# Designing a minibinder against an Aeromonas antitoxin-domain protein

The target was an Aeromonas protein containing an antitoxin Xre/MbcA/ParS-like toxin-binding domain: MRSDIEMRMDISIRQSVVRSGLFVEARETPCETDELRKAEETGKIFSILPYEVVLYPKFAFSQGRLVDELADVISILASGGRSPWSMAAWFISVNGYLGGQSPAEMLQLAPLQVLTAARREVAGIQHG

The starting design was a 63-residue minibinder: VTVEQVERELREALAAKERFAQRFEPGSTPESQPALWAVLDRVVLEDHQERVRELIEAARAAQ

This is the structural model for those sequences.
């Protein structure tokens, strides 16, 4: 049996996200489950749902609190048509706008640079 | 199996890659997210190898 090639691409990317180890269950975050639910409802964090388990980005937290700039990064990526899985893939992947580091690695250290990278990605700059 | 058949299969796989990328990661380029595009390229390669293998096997069965 042969899978649709685009479905295989989707599966491969989702597997890369899960295998990164950068998405964790609510109990593995510094926030209460209700706090996380409210934060997600107001666009301050996102989650992914592999195999009926809700996972949150481990890199969203700094000193026990959500990174303030994360909401703006999420808003920019969502305005560019990105789903939670697409956003997850973007965060874990090395990024040319960040000198070959990933947004996940940089969010806590240089959140304004991550914000700028998200804006450039969505703007569709064509440098072929 | 002809070279033309093999080339057409590859062109179709590459077109599917572009469609997927623009739908899944709008605005992304191989320069902006090289590791992500490498995953897509690997899927294209694996799909193409499977397609070629199937074409060869079908040709042998027709002998």
């Amino acid at each position: 049996m042969r899978s649709d090639i685009e479905m295989r691409m989707d599966i491969s990317i989702r597997q890369s996200v899960v295998r990164s180890g950068l998405f964790v269950e609510a109990r593995e975050t510094p926030c209460e489950t209700d706090e996380l639910r409210k934060a997600e409802e107001t666009g301050k964090i996102f989650s992914i749902l592999p195999y009926e388990v809700v996972l949150y980005p481990k890199f969203a937290f700094s000193q026990g609190r959500l990174v303030d700039e994360l909401a703006d990064v999420i808003s920019i990526l969502a305005s560019g048509g990105r789903s939670p899985w697409s956003m997850a893939a973007w965060f874990i992947s090395v990024n040319g706008y960040l000198g070959g580091q990933s947004p996940a690695e940089m969010l806590q250290l240089a959140p304004l640079q991550v914000l700028t990278a998200a804006r450039r990605e969505v703007a569709g700059i064509q440098h072929g | 199996v002809t070279v033309e058949q093999v080339e057409r299969e590859l062109r179709e796989a590459l077109a599917a890659k572009e469609r997927f990328a623009q739908r899944f990661e709008p605005g992304s380029t191989p320069e902006s997210q090289p590791a992500l595009w490498a995953v897509l390229d690997r899927v294209v390669l694996e799909d193409h190898q499977e397609r070629v293998r199937e074409l060869i096997e079908a040709a042998r069965a027709a002998q």

The site included a target helix carrying hydrophobic I5, M9 and I13 among charged E6, R8 and D10. The binder's first helix laid F20 against this surface, and its second added L36, L40 and V43. The binder's connecting loop met a patch that included target R82, G96, Y97 and E121.

All structures and outcomes here are computed predictions, and real binding may differ. Each design was compared with the best so far, called the working design. Mutations always refer to the binder.

## Design 1: V43I

V43I left predicted binding essentially unchanged, and the starting sequence remained the working design. In the second helix, isoleucine lay against target R8 and M9 just as valine had. The extra carbon fitted but found no new partner.

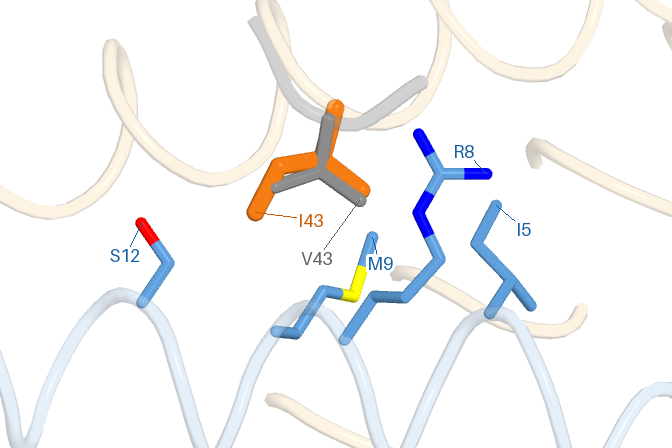
V43I with target I5, R8, M9 and S12; in close-ups the old side chain is gray, the new one orange and the target's residues blue. The close-ups each come from a single predicted structure, whose polar contacts are dashed; the text counts only contacts that most of the models share.

## Design 2: E25D+A35E

E25D+A35E came out behind in the prediction and was dropped. The shorter acid at loop position 25 kept the salt bridge to target R82 but lay near the like charge of target E121. E35, in the second helix, pressed on target S93 and V94, where alanine had only grazed V94. Binder S32 lost its contacts with target Y97 and E121. Either mutation could have disturbed the loop.

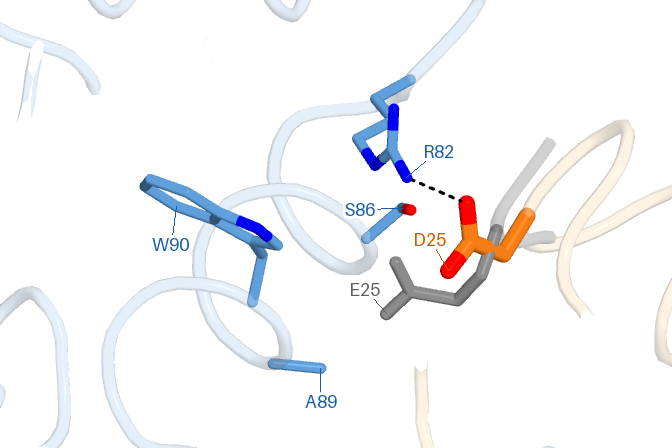
E25D with target R82, S86, A89 and W90.

## Design 3: R23I+E31D

R23I+E31D was expected to reduce affinity sharply and was discarded. R23, in the first helix, had formed a salt bridge with target E6, whereas isoleucine made no lasting contact. Loop residue 31 lost only a faint touch on target G96 and H127. The missing salt bridge was the likelier cause, though it was not tested separately.

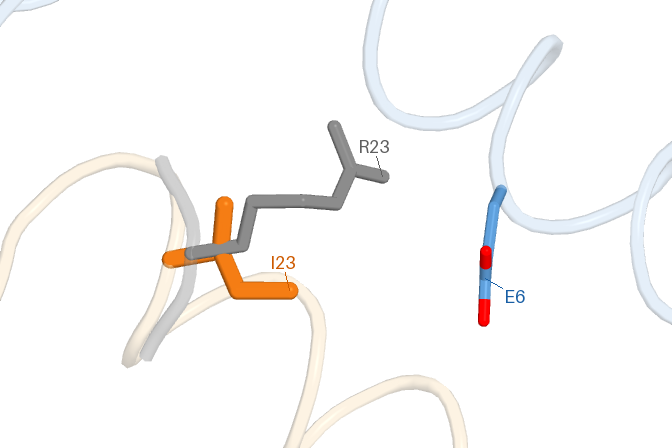
R23I with target E6.

## Design 4: E25K+V43F

With E25K+V43F, predicted binding was greatly reduced, and the pair was rejected. No reliable binding arrangement emerged, so the new contacts could not be read. Lysine may have been repelled by target R82, or phenylalanine may have been too bulky for the space beside target R8 and M9.

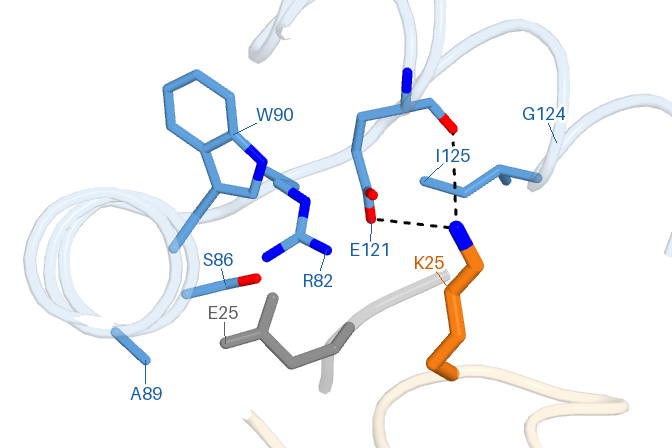
E25K with target R82, S86, A89, W90, E121, G124 and I125.

## Design 5: F20R+V44I

F20R+V44I was predicted to be very harmful and was not kept. The binder's placement was again uncertain. F20 had covered target E6, M9, D10 and I13, while V44, in the second helix, had only brushed target I5 and M9. Arginine might complement the two acids, but would probably be a poor cover for the hydrophobic residues between them.

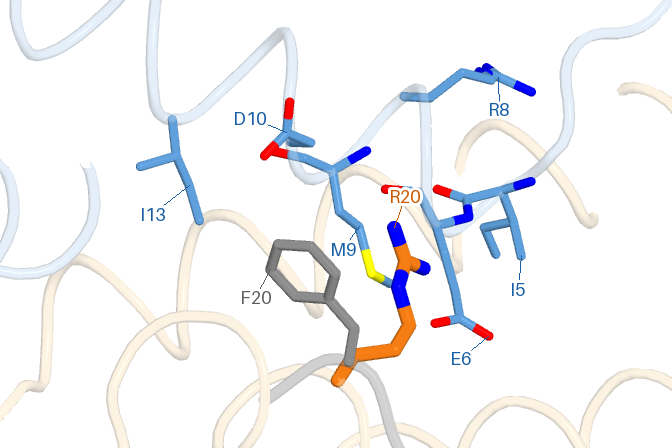
F20R, laid onto the earlier design's pose, with target I5, E6, R8, M9, D10 and I13.

## Design 6: F24W+Q33I

F24W+Q33I fell far behind in the prediction and was set aside. At the end of the first helix, tryptophan still met target I13, W85 and S86, but lost phenylalanine's contact with A89 and its backbone hydrogen bond to S86. Loop residue 33 shifted from target W90 and E121 to A89. Binder P26 and S32 also lost backbone hydrogen bonds to target R82 and G96, suggesting an unseated loop.

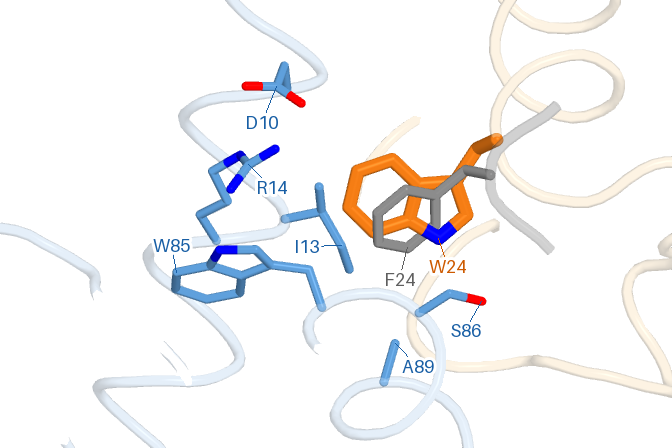
F24W with target D10, I13, R14, W85, S86 and A89.

## Design 7: F20L+F24L

Predicted binding dropped steeply with F20L+F24L, and both phenylalanines were retained. The binder adopted a different pose, with L20 reaching only target I13 and L24 only target W85. Leucine is hydrophobic but lacks a broad, flat ring, so shape apparently mattered too.

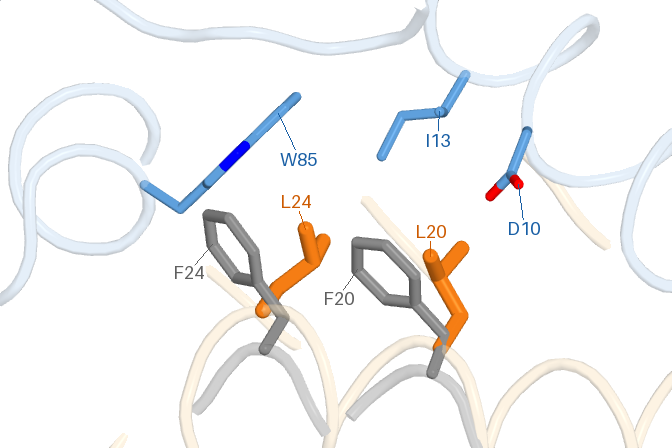
F24L and F20L with target D10, I13 and W85, the old binder laid onto the new pose.

## Design 8: F20L+E46D

F20L+E46D was expected to reduce affinity greatly and was also dropped. The prediction gave no dependable arrangement of the complex. E46, in the second helix, had made only marginal contact with target R8, so suspicion fell on the loss of the F20 ring, although aspartate could also have weakened the helix.

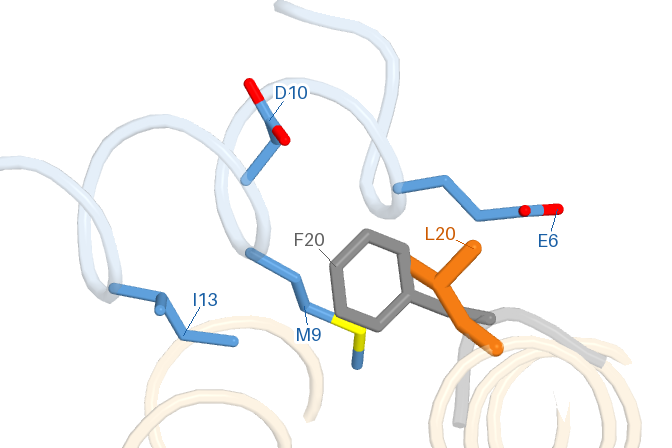
F20L, laid onto the earlier design's pose, with target E6, M9, D10 and I13.

## Design 9: E25R+V44A

E25R+V44A was predicted to be harmful and was not adopted. R25 formed a salt bridge with target E121 but brought positive charge close to its former partner, target R82. Binder S32 lost its hold on target Y97 and E121, though binder Q33 gained hydrogen bonds to the target backbone. A44, like valine, hardly reached the target. The new loop contacts apparently did not repay the losses.

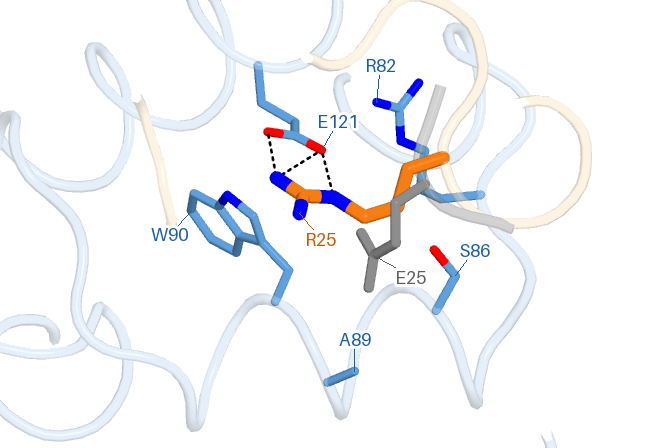
E25R with target R82, S86, A89, W90 and E121.

## Design 10: D47V

D47V reduced predicted binding, so aspartate stayed. From the second helix, D47 had formed salt bridges with target R2 and R8 while resting against I5. Valine lay against target I5 and R8 but could not pair with a charge. This single mutation suggested that the acid was worth more here than hydrophobic contact.

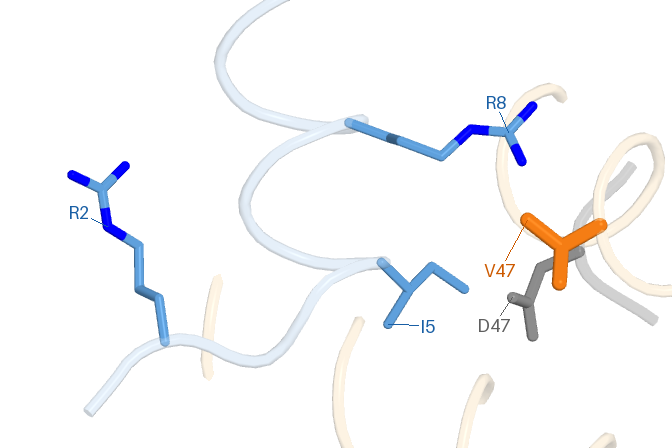
D47V with target R2, I5 and R8.

## Design 11: F20Y+D47I

F20Y+D47I came out behind in the prediction and was discarded. Tyrosine added a hydrogen bond to target D10 and kept E6 and M9, but lost I13. I47 gave up the salt bridges to target R2 and R8, as valine had. That loss might have explained the result alone, leaving the effect of tyrosine unresolved.

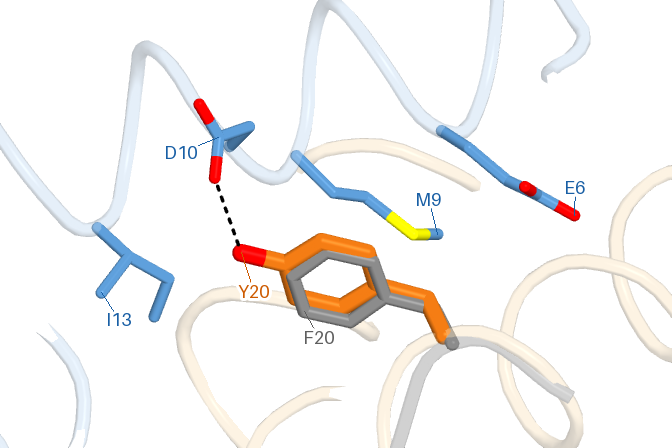
F20Y with target E6, M9, D10 and I13.

## Design 12: A35V

A35V was predicted to be strongly harmful and was rejected. Valine made fuller contact with target V94 than alanine had, but binder Q33 came away from target W90 and E121, and binder E25 lay near the like charge of E121. As with A35E, a larger side chain may have displaced the neighboring loop. Valine is also less suited to helices than alanine.

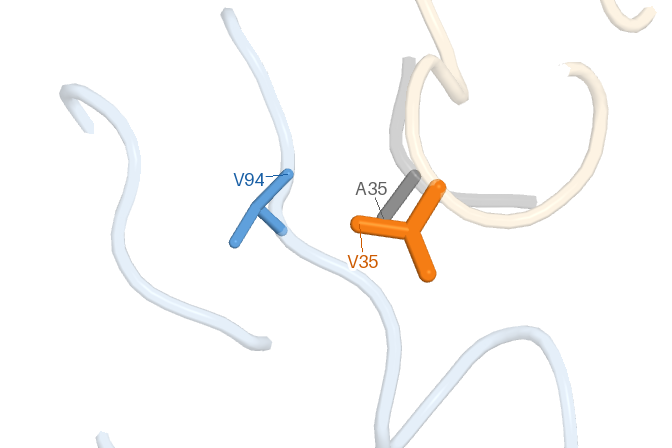
A35V with target V94.

## Design 13: V39Q+V43I

V39Q+V43I was expected to enhance affinity and became the working design. In the second helix, V39 had simply rested against target S12. Glutamine's longer, polar side chain formed hydrogen bonds with the S12 backbone and with target S12 and S16 themselves. I43 kept the contacts with target R8 and M9, while some packing elsewhere was lost, including binder L40 against target I13. Since V43I alone had been harmless, the gain probably came from Q39.

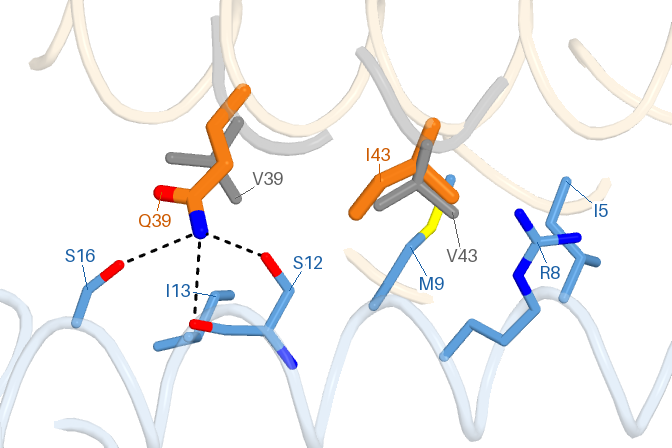
V43I and V39Q with target I5, R8, M9, S12, I13 and S16.

## Design 14: E25M

E25M improved predicted binding and was carried forward with V39Q+V43I. Methionine gave up the salt bridge to target R82 and only skimmed R82 and S86, so the contacts did not explain the gain. Possibly a neutral residue suited a position between target R82 and E121, where either charge risked repulsion.

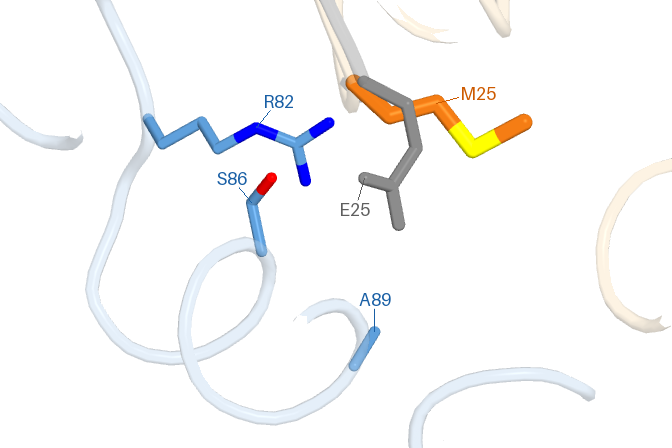
E25M with target R82, S86 and A89.

## Design 15: F20L+P26L

F20L+P26L came out behind the working design in the prediction and was dropped. L20 met target M9 and D10 but missed E6 and I13. In the loop, L26 kept proline's contacts with target G81 and I125 and exchanged packing on R82 for a backbone hydrogen bond. Binder S28 lost its hydrogen bond to target E121, and binder E50 its salt bridge to target R8. The smaller residue at 20 and a more flexible loop could both have contributed.

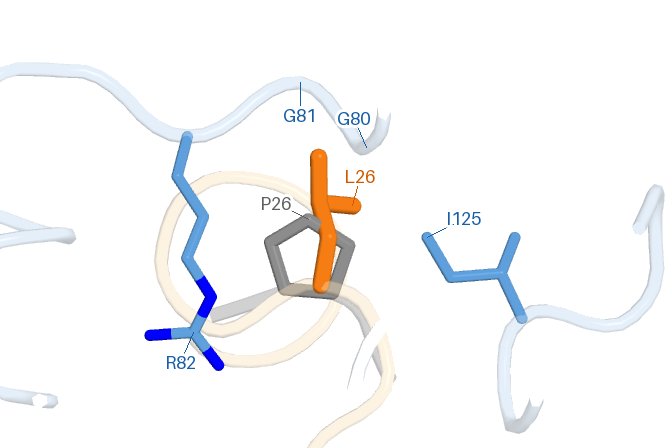
P26L with target G80, G81, R82 and I125.

## Design 16: F20E

F20E was expected to reduce affinity and was not kept. Glutamate touched target I5, E6 and M9, but lost I13 and placed negative charge near target E6 and D10. Binder R23 gained a salt bridge to D10, while binder R19 lost its bridge to E6. Repulsion and poorer hydrophobic coverage probably explained the decline.

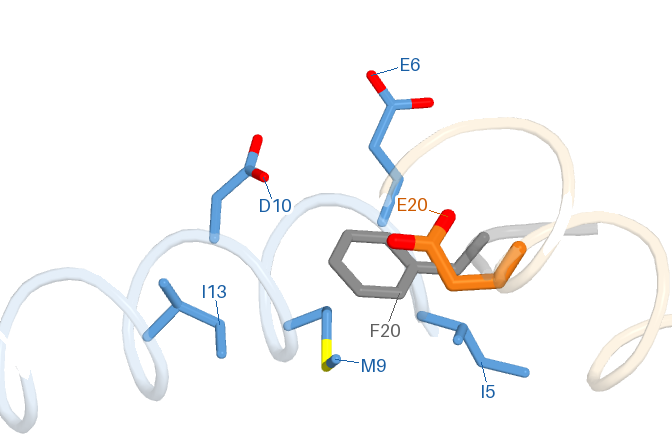
F20E with target I5, E6, M9, D10 and I13.

## The final design

Design 14, carrying E25M+V39Q+V43I, was the best overall, with a confidently modelled interface and better predicted binding than the start.

Its sequence was: VTVEQVERELREALAAKERFAQRFMPGSTPESQPALWAQLDRIVLEDHQERVRELIEAARAAQ

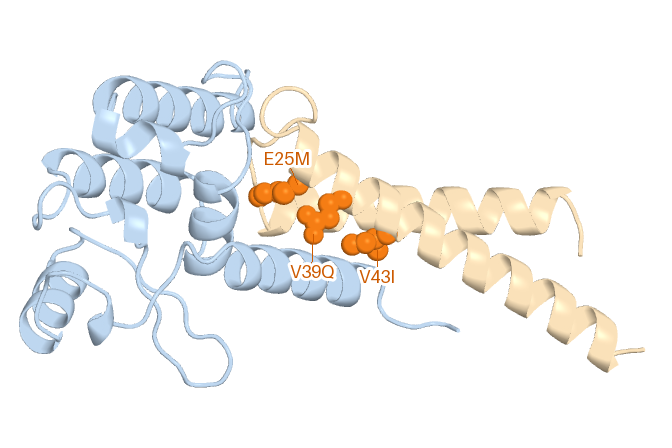
The final complex, with the target pale blue, the binder pale orange and the side chains that differ from the start as orange spheres.

## What this target wants from a binder

The predictions favored a core of phenylalanines at binder positions 20 and 24, covering target M9, I13 and W85. Every design that replaced either came out behind, though only F20E was tested alone. Binder L36, L40 and valine or isoleucine at 43 completed the hydrophobic surface.

Around this core, the predictions favored complementary polar groups: binder R19 and R23 facing target E6, binder D47 and E50 facing target R8, and glutamine at 39 reaching target S12 and S16. In the binder's loop, they favored neutral methionine at 25 and, less directly, keeping P26 against target R82 and S32 against target G96, Y97 and E121.

The changes to avoid, according to the predictions, were an acid at binder position 20, a hydrophobic residue in place of D47, and a larger side chain at 35, where extra contact with target V94 came with lost contacts in the binder's loop.